Biochemist: An arginine on a target loop lies among the binder's aromatic side chains. The target is a solute-binding protein family 3/N-terminal domain-containing protein from Salinivibrio.

Its sequence is: MLWLLGITFSVSATEMTVAYRVHTDDSWQATQAIITQAMARVDPEIELQWIAMPLKRAEISLNKGIIDADTARTQFAYQHSDVVTYPSAPLFRVDYYLYGRTHVLSPQDYSQVVGLFGDQFAQKIAQKYQWNMLWARSESAALSMLQNERAQAMVGPGMFDDELGGEALSLIRQSEKPIASVSLFMVFHQRHAALAKRIGAVLESMNDSGTTAAILAKHGL

The starting minibinder, 66 residues long, is: MKIDELDLEYFKQFILMSIAGKPYAEELTKKIKKMTFEQMEKLYSKYDLDLATNDELVKILLKFFQ

Predicted starting complex, target first:
Amino acid sequence: MLWLLGITFSVSATEMTVAYRVHTDDSWQATQAIITQAMARVDPEIELQWIAMPLKRAEISLNKGIIDADTARTQFAYQHSDVVTYPSAPLFRVDYYLYGRTHVLSPQDYSQVVGLFGDQFAQKIAQKYQWNMLWARSESAALSMLQNERAQAMVGPGMFDDELGGEALSLIRQSEKPIASVSLFMVFHQRHAALAKRIGAVLESMNDSGTTAAILAKHGL
Amino acid sequence: MKIDELDLEYFKQFILMSIAGKPYAEELTKKIKKMTFEQMEKLYSKYDLDLATNDELVKILLKFFQ
Repeated sequence: MLWLLGITFSVSATEMTVAYRVHTDDSWQATQAIITQAMARVDPEIELQWIAMPLKRAEISLNKGIIDADTARTQFAYQHSDVVTYPSAPLFRVDYYLYGRTHVLSPQDYSQVVGLFGDQFAQKIAQKYQWNMLWARSESAALSMLQNERAQAMVGPGMFDDELGGEALSLIRQSEKPIASVSLFMVFHQRHAALAKRIGAVLESMNDSGTTAAILAKHGL
Repeated sequence: MKIDELDLEYFKQFILMSIAGKPYAEELTKKIKKMTFEQMEKLYSKYDLDLATNDELVKILLKFFQ
């Protein structure tokens, strides 16, 4: 009996494929630093293999077991999945904003808003304000929909791709205050439930000690 | 899973999310579930789906599956 349980520990030198969404370098570097430190505290023999992909592609891939984990997702991202598990503690919290072409109205005054496809928290915000959503497959497509007046506003976390050019960015305004905030988590395939539990304890410790805040501050967050 | 199959599933999910609750959504859902990779490529080559509103997307799909 104990020998069979010992055989199950043979995966301690495992490579793990982890999805992430391409962001500005600061957001990605902070997220990577938090996860890398937490994982090293749990099991330094685990090697992380980072795979960039859109939010919905990561969701499909994780639900099919093609990848081992997704990163920086809300509790709503996998709320209907029966094949994933969340650590008990988040990576950090993020603020969501509205974006307009020349100014930003109150959320109640919009009817057609664009968000990033696969962003279930944006969908939850849209339900609250009864927006008609357009879903863009990339941040640049979302900004293009805003610029071409296909949408009245964009909703999302407070990041821009600096490569969009200054003139386009000068025509877009972020709301003065966040319209919502949410915790972001790692999400594991259920085959990693034991690891996810251990990572949750470490992330909680990192949050409580101020380690997470220090990492975020190092990256301007 | 092959890259083409993952790309096709991603596209189907995008379309289904975008047309949800619109007129003809139930009829279109049946056709979208059977969509092939080649049909997806034809849609991309013929229409600018990245700038289509949800109502425009419904109109495009009705014409395409006619």

What surrounds that arginine?

Structural biologist: That is the target's Arg137, met by the binder's Tyr10, Phe14, Tyr44 and Asp50. Elsewhere, the binder's first helix lies against a target helix bearing Arg57, Ile60 and Lys64, and its fourth reaches a target strand at Met133. All the structures and binding outcomes here are computed, with none measured in a laboratory.

Biochemist: What happens with histidine in place of the binder's Leu51, in a loop?

Structural biologist: Predicted binding is improved, and the mutation is kept. Leucine's packing against the target's Ser144 goes, while the backbone hydrogen bond to its Arg150 stays. A polar side chain may suit these polar surroundings, though the contacts offer no clear explanation.

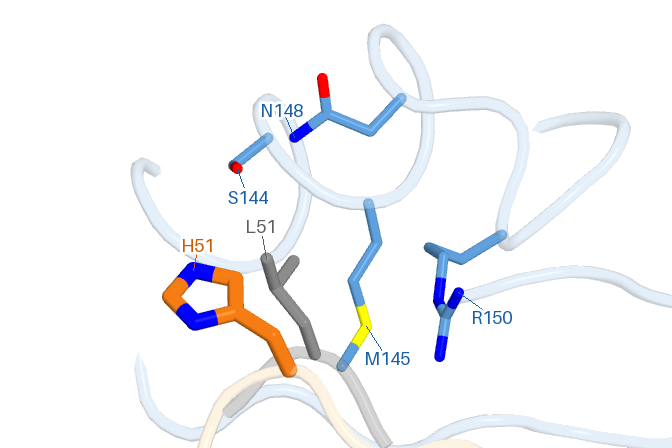
Histidine (orange) in place of Leu51 (gray), with target residues including Ser144 and Arg150 in blue. In every panel, a dashed line is a polar contact in that particular model; the description keeps to bonds found in a majority of the models.

Biochemist: And asparagine in place of Ser18, in the first helix?

Structural biologist: This variant is predicted to bind much more tightly and becomes the best design so far. Serine has no steady partner, whereas asparagine rests against the target's Trp135 and hydrogen-bonds to its backbone. The longer amide probably reaches a strand that serine cannot. The binder's Asn54 also gains a hydrogen bond to the target's Gln112.

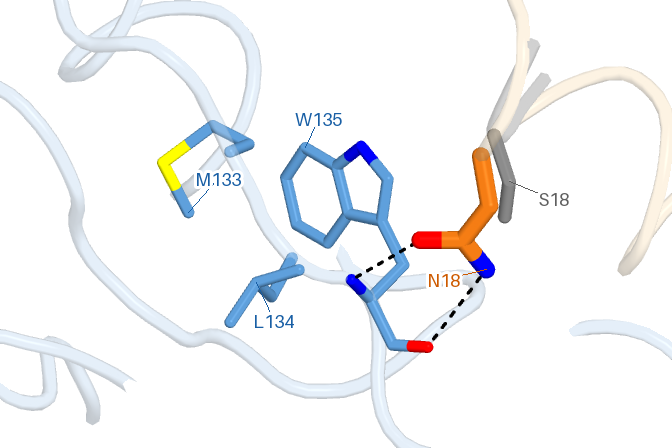
Asparagine in place of Ser18, beside the target's Met133, Leu134 and Trp135.

Biochemist: What about methionine in place of Asn18, with tyrosines in place of loop residues Ala52 and Thr53?

Structural biologist: That is far less likely to bind, by the model. No reliable bound arrangement emerges, so the new contacts are unknown. Methionine cannot reproduce asparagine's hydrogen bond, and tyrosines might crowd the target's Leu134 and Arg150, but the effects cannot be separated.

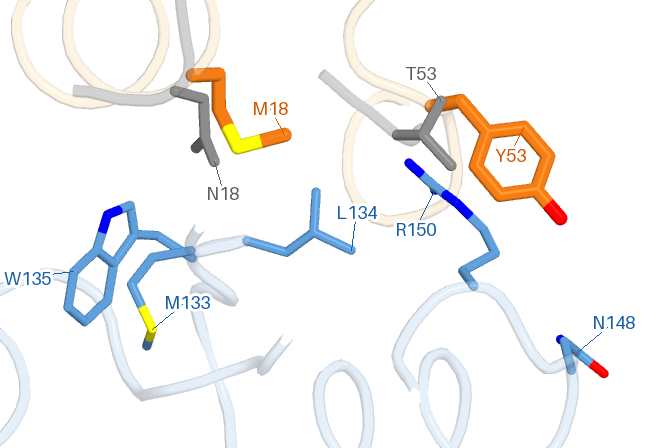
Methionine in place of Asn18 and tyrosine in place of Thr53, with the target's Trp135 and Arg150.

Biochemist: How does tyrosine in place of Asp50, in the same loop, fare?

Structural biologist: The modelled interaction gets weaker. Aspartate forms a salt bridge with the target's Arg137, while tyrosine only lies against it, apparently a poor exchange for an opposite charge. Farther away, the binder's Glu9 loses its salt bridge to the target's Lys64.

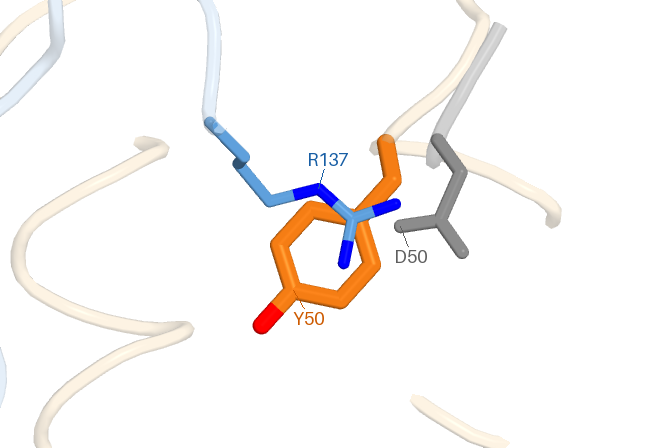
Tyrosine in place of Asp50 near the target's Arg137, with the old binder laid onto the new pose.

Biochemist: And tyrosine in place of Leu6, early in the first helix?

Structural biologist: Predicted binding is reduced. Leucine sits against the target's Arg57 and Ile60, whereas tyrosine meets its Lys64 and Ile66 instead. The ring may be too long for the spot leucine occupies.

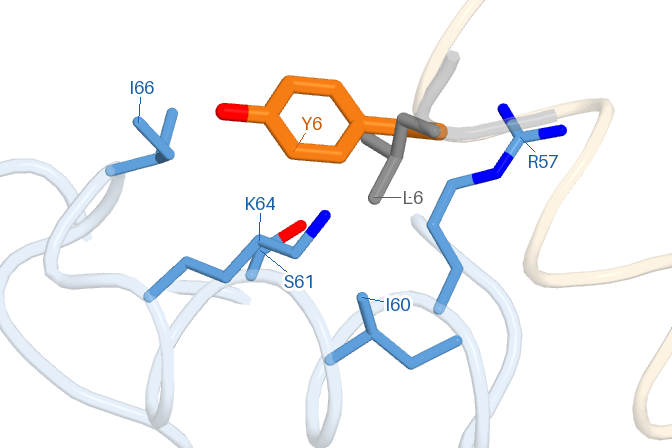
Tyrosine in place of Leu6, among the target's Arg57, Ile60, Lys64 and Ile66.

Biochemist: What comes of leucines in place of Asp7 and Tyr10, plus glutamate in place of His51?

Structural biologist: By the model, this variant is much less likely to bind, and it cannot be placed on the target with confidence. In the best design so far, Asp7 pairs with the target's Arg57, Tyr10 spans a surface from its Pro54 to its Arg137, and His51 touches its Ala141. Losing the charge or the broad ring could matter, but no single mutation can be blamed.

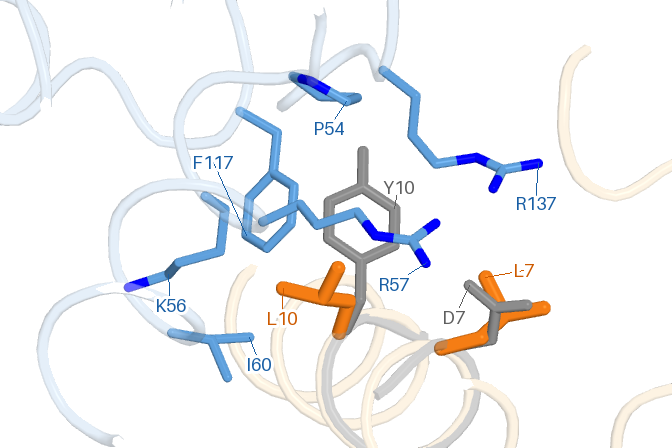
Leucines in place of Asp7 and Tyr10, laid onto the earlier design's pose, near the target's Arg57, Phe117 and Arg137.

Biochemist: What about tryptophan in place of Asp50?

Structural biologist: It is predicted to bind far more weakly. Like tyrosine, tryptophan leans on the target's Arg137 without a salt bridge, and now the binder's Tyr10 loses contact with that arginine too. Extra bulk plausibly compounds the missing charge.

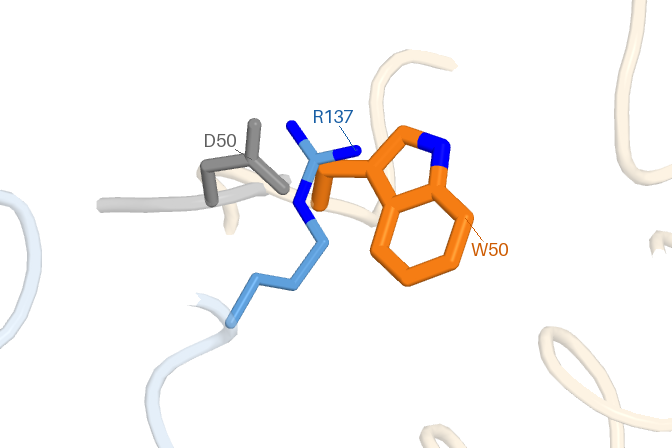
Tryptophan in place of Asp50, beside the target's Arg137.

Biochemist: And leucine in place of Phe11 with isoleucine in place of Leu16, both in the first helix?

Structural biologist: The modelled interaction gets stronger, so both join His51 and Asn18. Leu11 reaches the target's Arg137, where phenylalanine makes no lasting contact, while position 16 stays off the interface. The added packing may help, although neither mutation is assessed alone. The gain comes despite the binder's Tyr44 losing its hydrogen bond to that arginine.

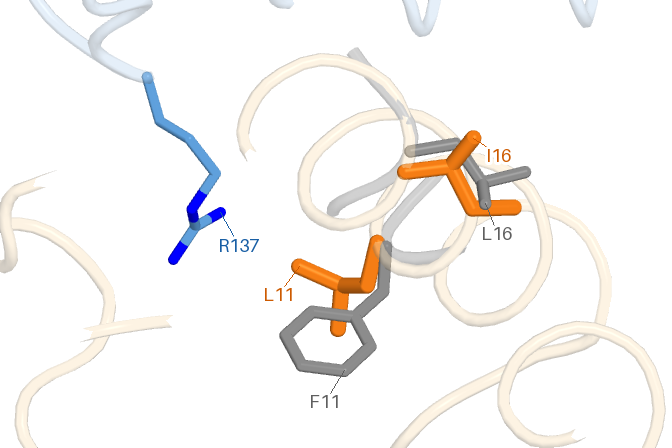
Leucine in place of Phe11 and isoleucine in place of Leu16, with the target's Arg137.

Biochemist: What does aspartate in place of Asn54 do, in the fourth helix?

Structural biologist: Predicted binding is sharply reduced. Aspartate keeps the contacts with the target's Gln112 and Leu134 and adds a hydrogen bond to its Asn132, but loses the one to its Met133 backbone. Asparagine's amide can donate a hydrogen to a backbone carbonyl and a carboxylate cannot, which likely matters more than their similar shapes.

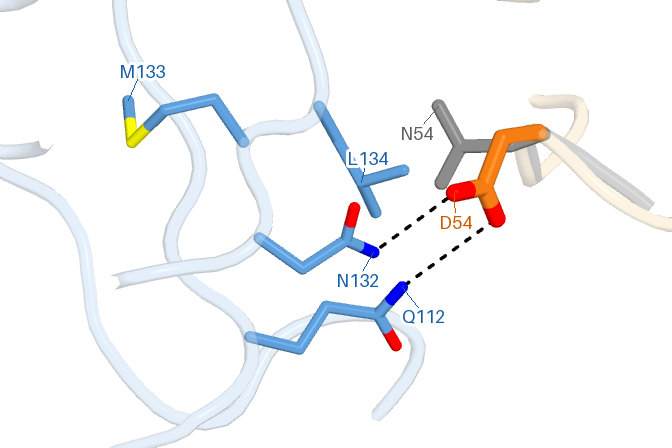
Aspartate in place of Asn54, with the target's Gln112, Asn132, Met133 and Leu134.

Biochemist: How about phenylalanine in place of Glu9, glycine in place of Asp50 and serine in place of Asn54?

Structural biologist: Together they make the modelled interaction much weaker. Phenylalanine still touches the target's Ile60 but cannot pair with its Lys64. Glycine gives up the salt bridge to the target's Arg137, and serine merely grazes the strand that asparagine bonds to. Each mutation removes polar pairing, so each may contribute.

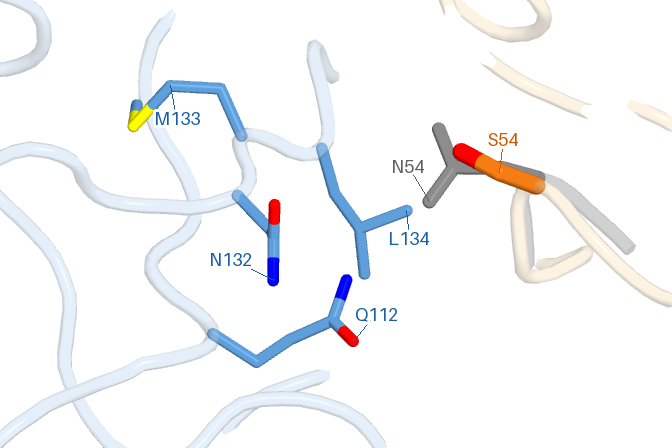
Serine in place of Asn54, near the target's Gln112, Met133 and Leu134.

Biochemist: And isoleucine in place of Leu6, with isoleucine in place of Phe37 and phenylalanine in place of Tyr44 in the third helix?

Structural biologist: This variant is predicted to bind more tightly, and all three mutations carry forward. Ile6 retains leucine's contacts with the target's Arg57 and Ile60 and extends to its Lys64 and Ile66. Position 37 has no steady target contact, and position 44 only brushes the target's Arg137 before and after. Broader packing by Ile6 is a plausible cause, but its share is not isolated.

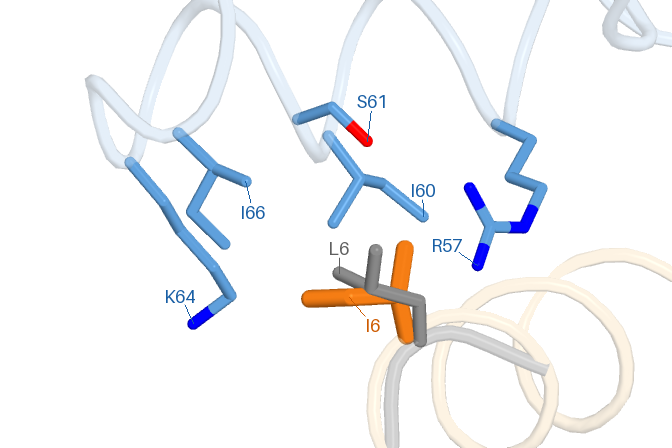
Isoleucine in place of Leu6, among the target's Arg57, Ile60, Lys64 and Ile66.

Biochemist: What follows from phenylalanines in place of Glu9 and Tyr10?

Structural biologist: Predicted binding is greatly reduced. Phe10 touches the same target residues as tyrosine, while Phe9 loses the salt bridge to the target's Lys64. The binder's Ile6 also slips off that lysine and the neighbouring Ile60. This suggests a cost at position 9, without ruling out a role for tyrosine's hydroxyl.

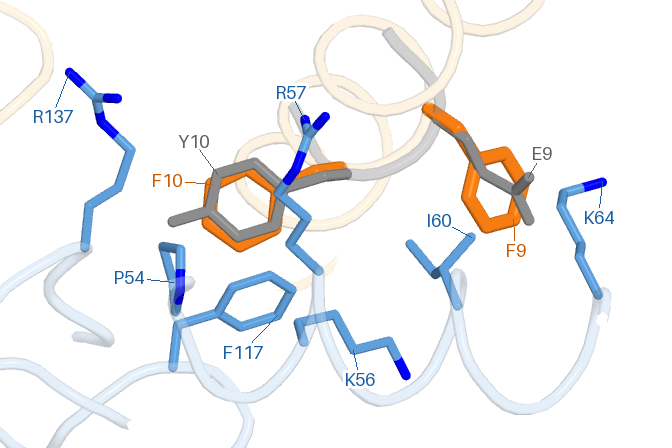
Phenylalanines in place of Glu9 and Tyr10, with the target's Ile60, Lys64, Phe117 and Arg137.

Biochemist: And glutamine in place of Asp50?

Structural biologist: It is predicted to bind more weakly than the best design so far. Glutamine settles against the target's Ala141, and the salt bridge to its Arg137 disappears. Since a neutral amide falls short just as the aromatic rings do, negative charge seems to be what this position needs.

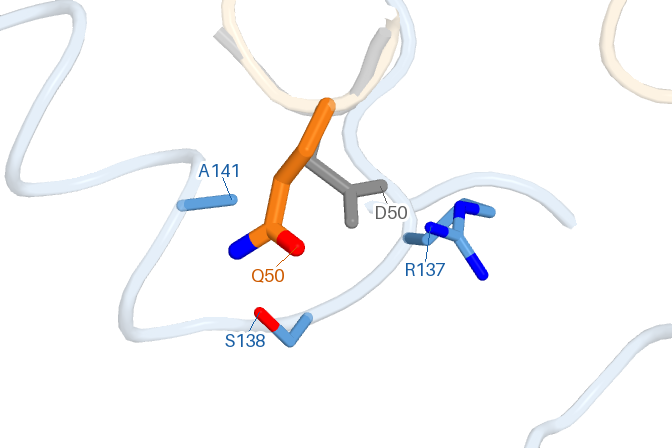
Glutamine in place of Asp50, near the target's Arg137, Ser138 and Ala141.

Biochemist: What about tyrosine in place of Ile6?

Structural biologist: The modelled interaction gets far weaker. Isoleucine covers the target's patch from Arg57 to Ile66, but tyrosine holds no stable contact here. Having also lost to leucine, the ring appears to fit less well than a compact, branched side chain.

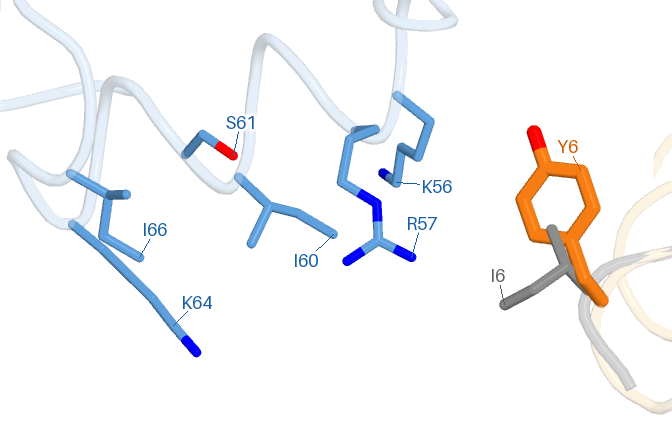
Tyrosine in place of Ile6, with the target's Arg57, Ile60, Lys64 and Ile66.

Biochemist: How do lysine in place of Met17 and glutamine in place of Asn54 fare?

Structural biologist: The pair is predicted to bind much more weakly. Lysine keeps methionine's contacts with the target's Phe117 and Trp135 and adds a hydrogen bond to its Gln123. Glutamine still touches the target's Leu134 but loses the bonds to its Gln112 and Met133 backbone. The extra methylene may misplace the amide, and partly burying lysine's charge may also be costly.

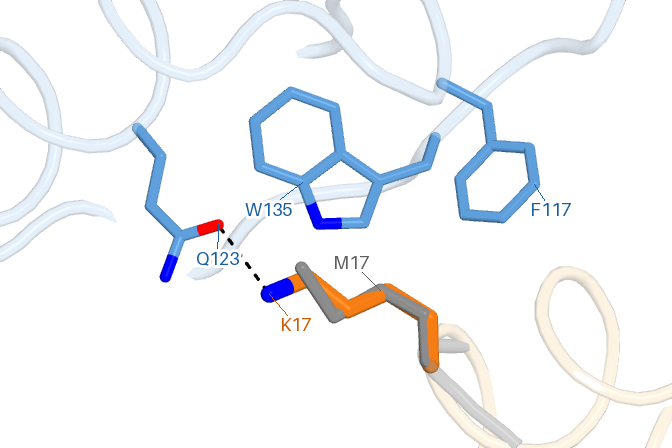
Lysine in place of Met17, beside the target's Phe117, Gln123 and Trp135.

Biochemist: And methionine in place of Phe14, in the first helix?

Structural biologist: Predicted binding is reduced by a wide margin. Both side chains meet the target's Phe117 and Arg137, so the partners alone do not explain it. A flat, rigid ring may fill that space better than a flexible chain. Other contacts shift too: some form, but the binder's Leu11 leaves the arginine and its Asn54 loses the bond to the target's Gln112.

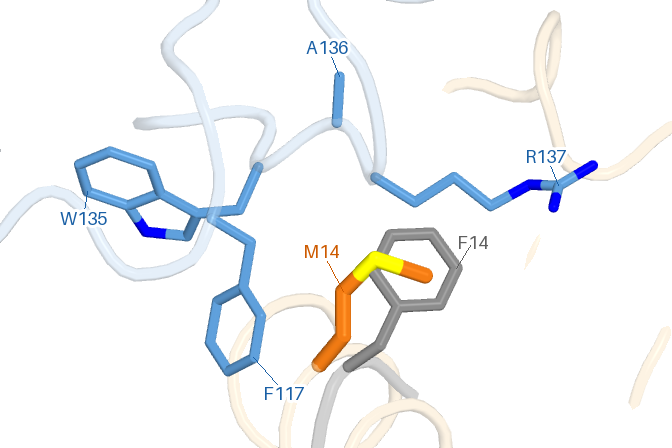
Methionine in place of Phe14, among the target's Phe117, Trp135 and Arg137.

Biochemist: Which design is best overall?

Structural biologist: The one carrying Ile6, Leu11, Ile16, Asn18, Ile37, Phe44 and His51. It is predicted to bind far more tightly than the starting design, with a confidently modelled interface.

Its sequence is: MKIDEIDLEYLKQFIIMNIAGKPYAEELTKKIKKMTIEQMEKLFSKYDLDHATNDELVKILLKFFQ

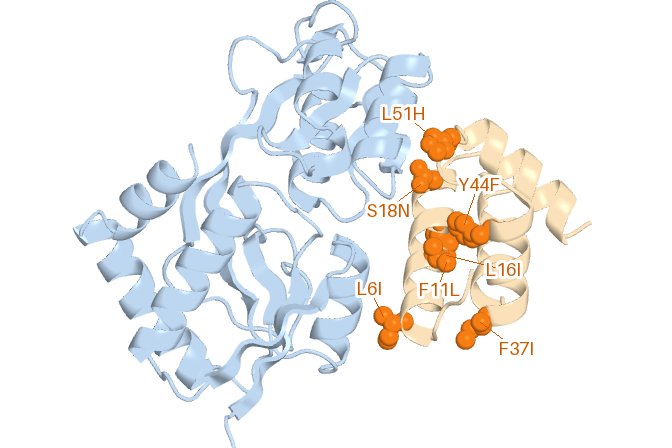
The final complex, with the target pale blue, the binder pale orange and side chains that differ from the start as orange spheres.

Biochemist: So what does this target want from a binder?

Structural biologist: The predictions favor acidic side chains facing its positive charges, most clearly Asp50 against the target's Arg137. Glu9 pairs with the target's Lys64, Asp4 and Asp7 with its Arg57, and Glu56 with its Arg150, though none of these is varied alone.

Along the binder's first helix, they favor a branched aliphatic residue at position 6 and phenylalanine at 14, with Tyr10, Leu11 and Met17 completing the packing around the target's Phe117, Trp135 and Arg137. At binder positions 18 and 54, they favor asparagines, whose amides hydrogen-bond to the backbone of the target's strand.

They disfavor neutral replacements for Asp50, tyrosine at 6, methionine at 14, and changes to the length or charge of Asn54. In these models, simply touching the target seldom makes up for a lost salt bridge or backbone hydrogen bond.